A helical minibinder against a MarR family regulator from Siphonobacter

The surface that the binder covered on this MarR family transcriptional regulator was largely helical, with nonpolar side chains lying among charged ones. The binder, 84 residues long, met it with its first and third helices. All structures and binding effects described here were computed, and none was tested by experiment.

Target sequence: MKKLTEDIIVTNLESQLGNSVAISFNMVNMLMVRLLDREYIRRGFTFQFDQVPVLAIVHLAGDSLLSQQDIATLIKRDKSSVRRSLQVLERDGYVQTLADTADKRKKLIRLTDKGKLVVEMAFSTASRFDDFLAKELSTDELDQLNQTLKKMHALYERQLAD

Starting binder: GTVRRLFQRAVRLTQELIALIDNGDATPKKLRKLLKRVKELMEEAQDEIDKLKAEGGDEDDIEDAQTAYDFGAILRRHIRRLLQ

Predicted starting complex, target first:
């Protein structure tokens, strides 16, 4: 009886995956996030996948120091969410806050040596998932998926700006 | 087995470098000693990758050994940067 009920639930869920882009995207994303977070734990990292964009943008800025607002703008997240991520990352020694010499009230963010190391390992970990997908999906399937995601990203950005 | 030990060594070496940085104890002597162990890890990981591919080994084992090698390469570069 319980097994049959679970089979009905799985069948209904699979029906949604076949019929809704929004539901399918969210379900796939939640699984990817869970797998990456599990891999980060296995590697001894104290950050989660949703903090990787903050680390990544600070890393990509190189010698250019970014404020909290700059980071929020670049990664398309609200400032309070970015502030909470930075507080955790600073507590754990991945970033540090510097006073702006021109405006001491303005805080600039830089990676520590620990932060530089772990952001590269996070990239390597994410690249492993891309390699896994490439074994199971054709080049054409992956290219088409990436092109479709790029279009969706642009459409959603325009809607948020309006 | 062998792949699990390689993966665990890569994690341990990463944690050792982090601890040296966090404690302000990343001396050239300690960094060069750690670098030697990282190079040994990378050689062993590459040998295991080659062996598994030749034998048609488990794909998950190949990926774990590749992860150990890739972490070794990242560690090697950062240790060399700290030695400069």

The target presented Leu117 and Met121 along a helix that also carried Asp113, Lys114, Lys116, Glu120 and Arg128, while Arg42 and Arg43 came from another segment. Each mutant was made from the working design, the best obtained up to that point, and compared with it.

Phe7→Met/Phe71→Leu replaced two aromatic residues of the binder: Phe7 had rested on the target's Arg42 and Arg43, and Phe71 on Arg43 and Met121. With these mutations, predicted binding held about steady, and they were not kept. Met7 only grazed Arg128, Leu71 retained Met121, and the binder's Ile18 reached the target's Phe45. The two rings seemed dispensable as a pair, although opposing effects could have cancelled.

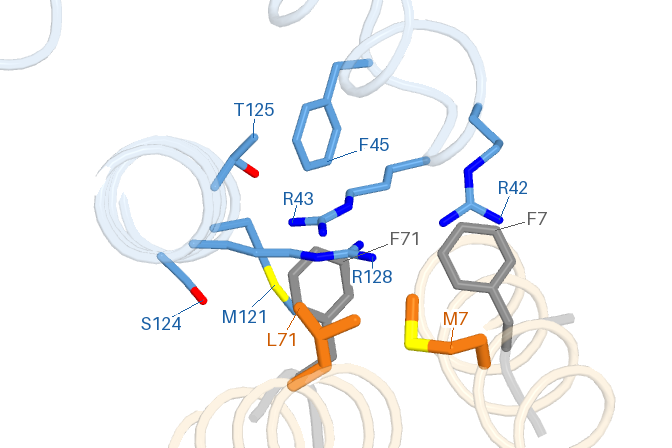
Phe7→Met/Phe71→Leu near Arg42, Arg43, Met121 and Arg128, with old side chains in gray, new ones in orange and target residues in blue. The close-ups each come from a single predicted structure, whose polar contacts are dashed; the text counts only contacts that most of the models share.

Val11→Ala/Asp22→Ser shortened two side chains on the binder's first helix, where Val11 had touched Arg43 and Asp22 had formed a salt bridge with Lys114. The mutant was predicted to have reduced affinity and was set aside. Ala11 made no lasting contact, Ser22 scarcely reached Lys114, and the bridge from the binder's Glu63 to Arg128 disappeared. Lost packing, lost charge pairing or both could have been responsible.

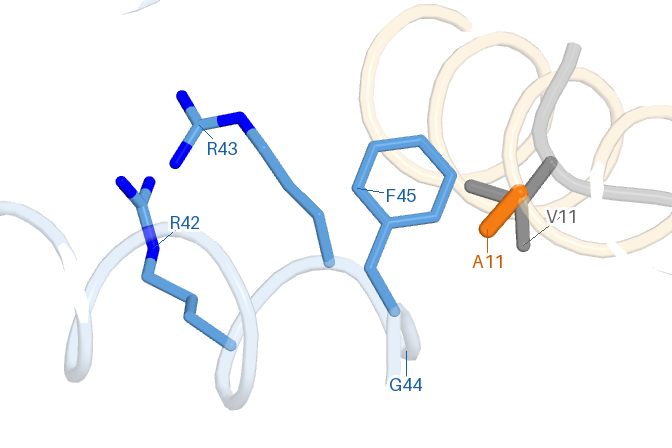
Val11→Ala beside the target's Arg42, Arg43 and Phe45.

Leu17→Lys altered the binder residue that lay against the target's Leu117. When this mutation was made, predicted binding fell sharply, and the starting design remained in place. The mutant could not be positioned on the target with confidence, so its contacts were unknown. A charged amine probably fitted poorly where two leucines had shielded each other from water.

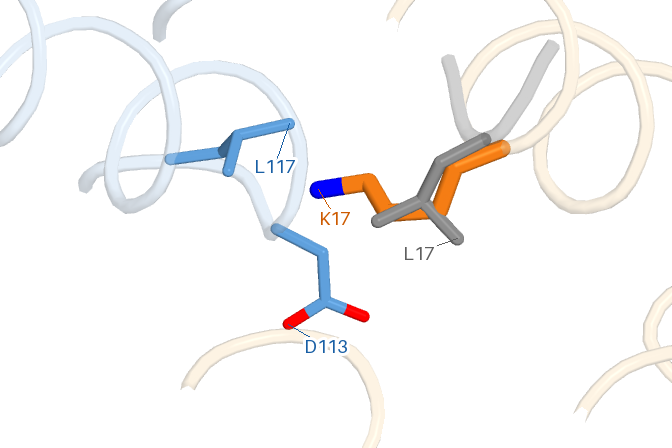
Leu17→Lys laid onto the earlier design's pose, near the target's Asp113 and Leu117.

Phe71→Met changed the binder side chain that touched both Arg43 and Met121. With methionine there, predicted binding improved, and the mutant became the working design. Its partners were the same two residues, so the contacts alone did not explain the gain. A flexible, unbranched chain may have fitted between them more comfortably than a rigid ring.

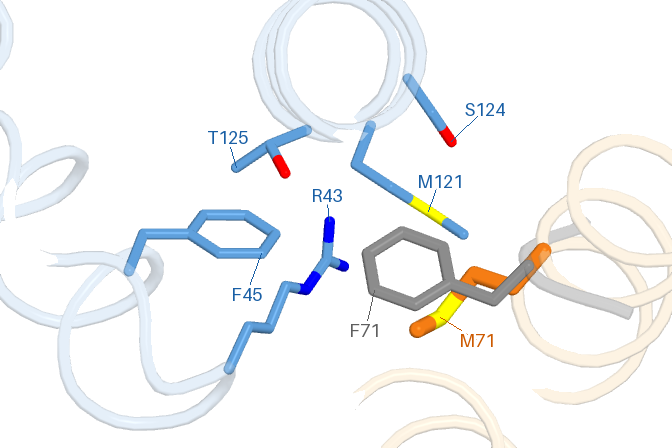
Phe71→Met among the target's Arg43, Met121, Ser124 and Thr125.

Asp22→Asn exchanged the binder carboxylate paired with Lys114 for an amide of similar size. The mutation was predicted to reduce affinity and was not retained. Asn22 hardly touched Lys114, and the binder's Ile21 also lost its contact with that lysine, although Gln66 gained one with Arg128. Since the shape had changed so little, the negative charge was probably what mattered.

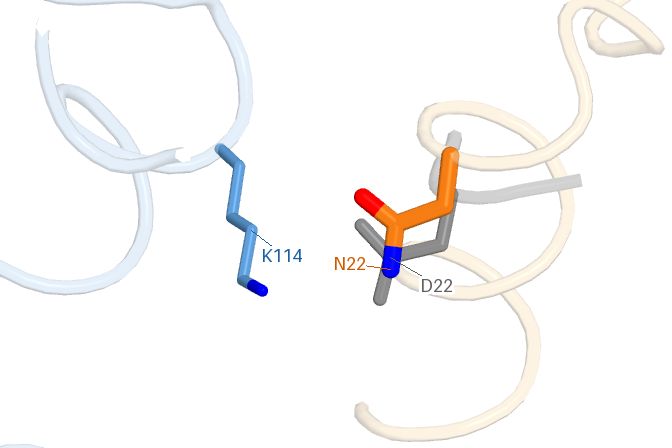
Asp22→Asn opposite the target's Lys114.

His78→Tyr enlarged a residue on the binder's third helix that had lain against Lys116, Leu117 and Glu120 and hydrogen-bonded to the last of these. Modelled binding dropped steeply, and the mutant was discarded. Tyr78 formed hydrogen bonds to the side chain and backbone of Asp113 but abandoned Glu120, while the binder's Leu82 lost Asp113. The longer ring appeared to trade a useful polar partner for a less suitable arrangement.

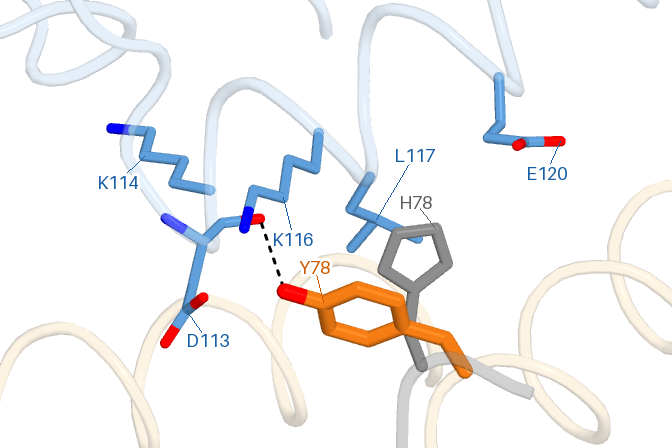
His78→Tyr near the target's Asp113, Lys116, Leu117 and Glu120.

Thr67→Tyr/Ile74→His introduced two rings into the same helix, where Thr67 had touched Arg128 and Ile74 had covered Glu120 and Met121. With this pair, predicted binding weakened greatly, and neither mutation was kept. Tyr67 reached Arg43 as well as Arg128, but His74 touched only Met121, and the binder's Met71 came away from that residue. Poorer nonpolar cover of Met121 was a plausible cause, though the two mutations were not separated.

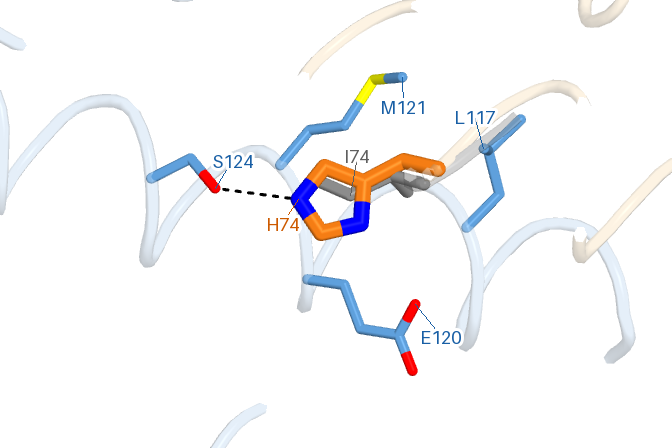
Ile74→His beside the target's Leu117, Glu120 and Met121.

Leu75→Phe enlarged another of the binder's contacts with Met121. The mutation was predicted to preserve affinity, and leucine stayed. Phe75 touched Leu117 as well as Met121, and the binder's Thr14 gained Phe45 and a hydrogen bond to the Arg43 backbone. Elsewhere, Ile18 lost Lys114 and His78 lost Lys116. The site seemed to accept a larger nonpolar group by redistributing contacts, with no net benefit.

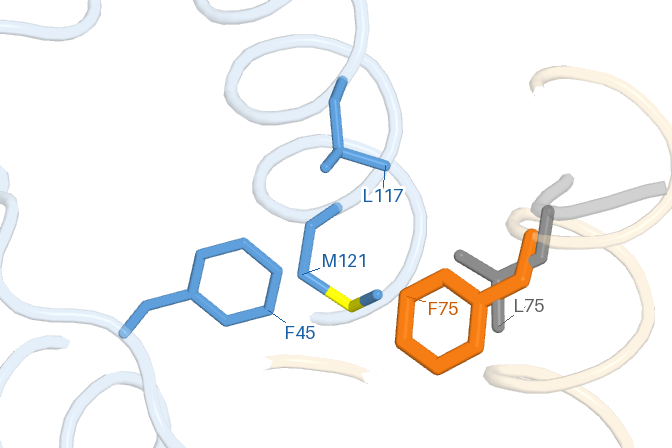
Leu75→Phe near the target's Phe45, Leu117 and Met121.

Met71→Trp placed the largest aromatic side chain where the binder's methionine had met Arg43 and Met121. Computed binding went down, and methionine was retained. Trp71 kept both partners and added a hydrogen bond to Ser124, but the binder's Val11 lost Arg43 and Phe7 shifted from Arg42 to Arg43. The bulky indole may have disturbed the neighboring packing.

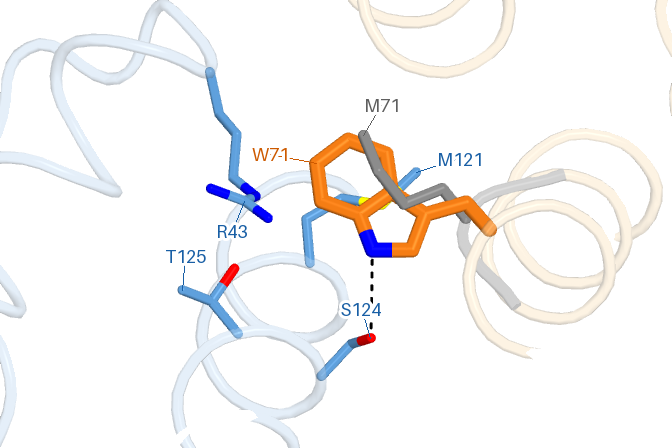
Met71→Trp among the target's Arg43, Met121 and Ser124.

Glu63→Lys reversed a binder charge that, in the working design, formed a salt bridge with Lys135 while lying close to the like-charged Asp131. With the reversal, predicted binding was little changed, and it was not adopted. Lys63 lay against Asp131 and made a backbone hydrogen bond with Arg128. Because the target offered both signs of charge here, losing an attraction may have been offset by relieving a repulsion.

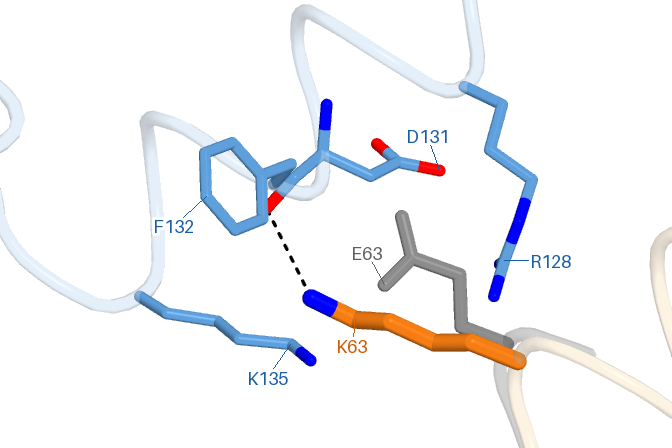
Glu63→Lys near the target's Arg128, Asp131 and Lys135.

Met71→Tyr put a phenol ring in place of the binder methionine between Arg43 and Met121. It was predicted to lower affinity, so the working design stood. Tyr71 preserved both contacts and formed hydrogen bonds to Arg43 and Thr125. As with tryptophan, added hydrogen bonds did not help, which suggested that a pliable fit counted for more at this position.

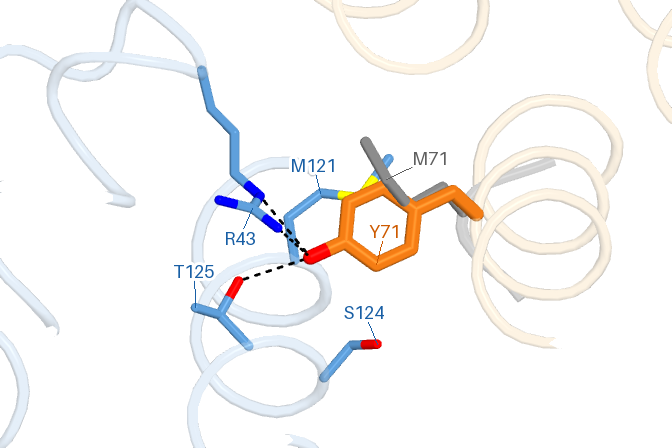
Met71→Tyr among the target's Arg43, Met121 and Thr125.

His78→Asn shrank the binder residue that touched Lys116 and Leu117 and hydrogen-bonded to Glu120. When it was made, predicted binding rose, and this mutant became the working design. Asn78 gave up Lys116 but kept Leu117 and the hydrogen bond, while the binder's Arg81 gained a salt bridge with Glu120. The compact amide probably satisfied the carboxylate while leaving room for the arginine to approach.

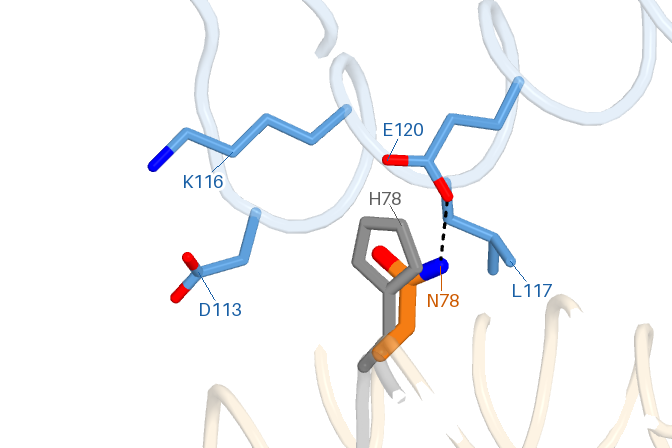
His78→Asn beside the target's Lys116, Leu117 and Glu120.

Ile21→Met/Gln66→Glu altered both contacting helices of the binder. Ile21 had touched Asp113 and Lys114, whereas Gln66 had no persistent partner. With the two mutations, modelled binding improved, and both were carried forward. Met21 kept the same neighbors, Glu66 and the binder's Asp70 formed salt bridges with Arg128, and Thr14 reached Phe45, although the bridge from Asp60 to Lys135 was lost. Better charge pairing around Arg128 was an attractive explanation, but neither mutation was examined alone.

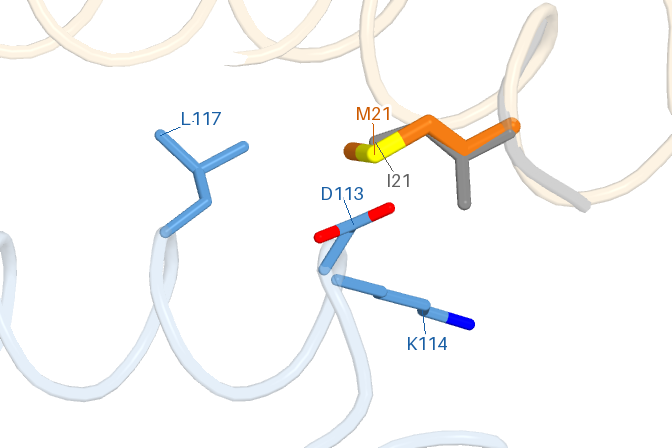
Ile21→Met near the target's Asp113, Lys114 and Leu117.

Thr2→Val changed a residue near the binder's amino terminus that had no regular contact with the target. It was predicted to leave affinity about the same and was not kept. Val2 likewise found no partner, and the only contact lost was that of the binder's Arg81 with Lys116. The position probably lay too far from the interface to matter.

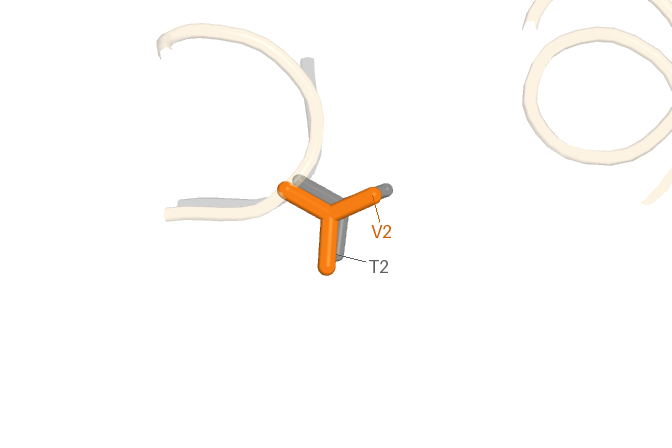
Thr2→Val, with no target residue close enough to be drawn.

Glu63→Ile/Asn78→Phe made two polar binder residues nonpolar. Glu63 now formed a salt bridge with Arg128, and Asn78 touched Leu117 and hydrogen-bonded to Glu120. Predicted binding went down, and the pair was rejected. Ile63 rested on Asp131, and Phe78 on Asp113, Lys116 and Leu117, but Glu120 lost both the hydrogen bond and its bridge to Arg81. This resembled the result with tyrosine at position 78, although Ile63 may have shared responsibility.

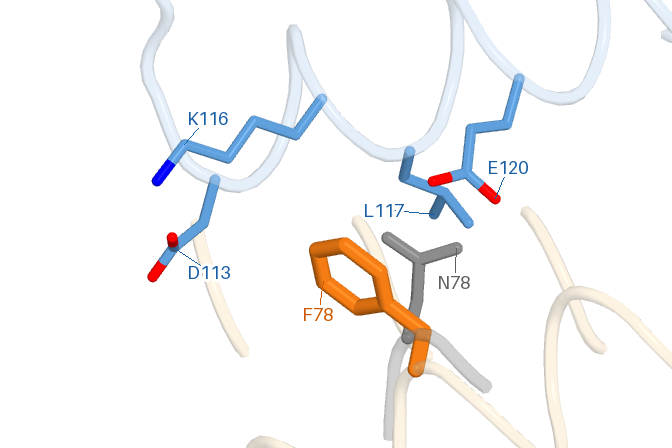
Asn78→Phe near the target's Asp113, Lys116, Leu117 and Glu120.

Glu63→Asp shortened that same binder partner of Arg128 by one methylene group. With aspartate, computed binding held steady, and glutamate remained. Asp63 still formed the salt bridge, presumably because the long arginine side chain could accommodate either reach.

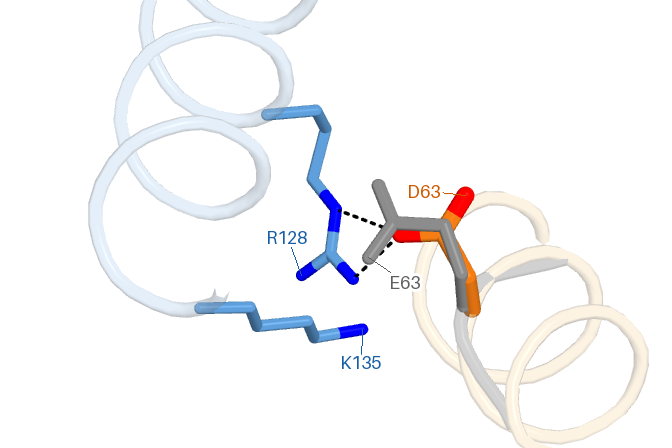
Glu63→Asp near the target's Arg128 and Lys135.

Ile18→Val trimmed a binder residue that had touched Lys114 and Leu117. The mutation was predicted to preserve affinity and was not adopted. Val18 kept only Lys114, and the binder's Leu17 also lost contact with Leu117. The contacts did not explain why this thinner packing carried no evident cost.

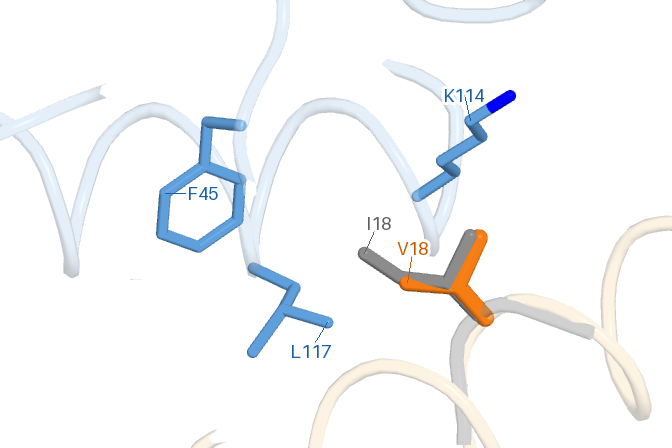
Ile18→Val beside the target's Phe45, Lys114 and Leu117.

The best design overall therefore carried Ile21→Met/Gln66→Glu/Phe71→Met/His78→Asn. It was predicted to bind far better than the starting binder, and its interface was modelled with confidence.

Final binder: GTVRRLFQRAVRLTQELIALMDNGDATPKKLRKLLKRVKELMEEAQDEIDKLKAEGGDEDDIEDAETAYDMGAILRRNIRRLLQ

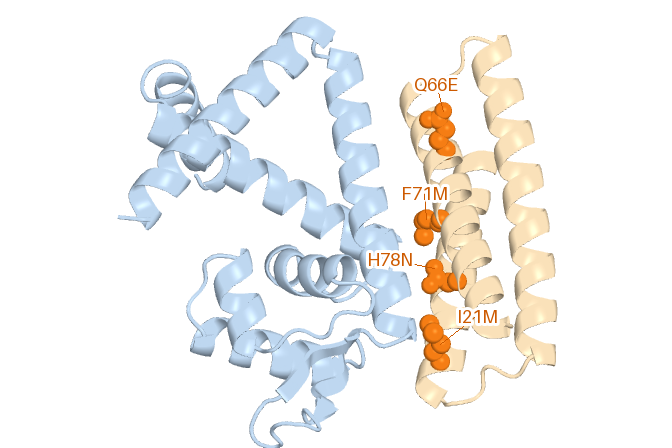
The whole final complex, with the target in pale blue, the binder in pale orange and side chains that differ from the start as orange spheres.

The predictions favored a binder that covered the target's Leu117 and Met121 with nonpolar side chains, supplied here by Leu17, Ile18, Met71, Ile74 and Leu75. Flexible methionine suited position 71 better than any aromatic residue tried, whereas position 75 tolerated phenylalanine and position 18 valine. Around this core, they favored complementary polar groups: aspartate at binder position 22 for Lys114, and a small amide at 78 for Glu120, accompanied by Arg81. Acids at 63, 66 and 70 faced Arg128, although position 63 was permissive and Glu66 was favored only in company with Met21.

The predictions disfavored lysine at position 17, removal of the charge at 22, large rings at 71 or 78, and the combination of tyrosine at 67 with histidine at 74. Extra hydrogen bonds did not, in these models, make up for side chains that appeared too bulky for their sites.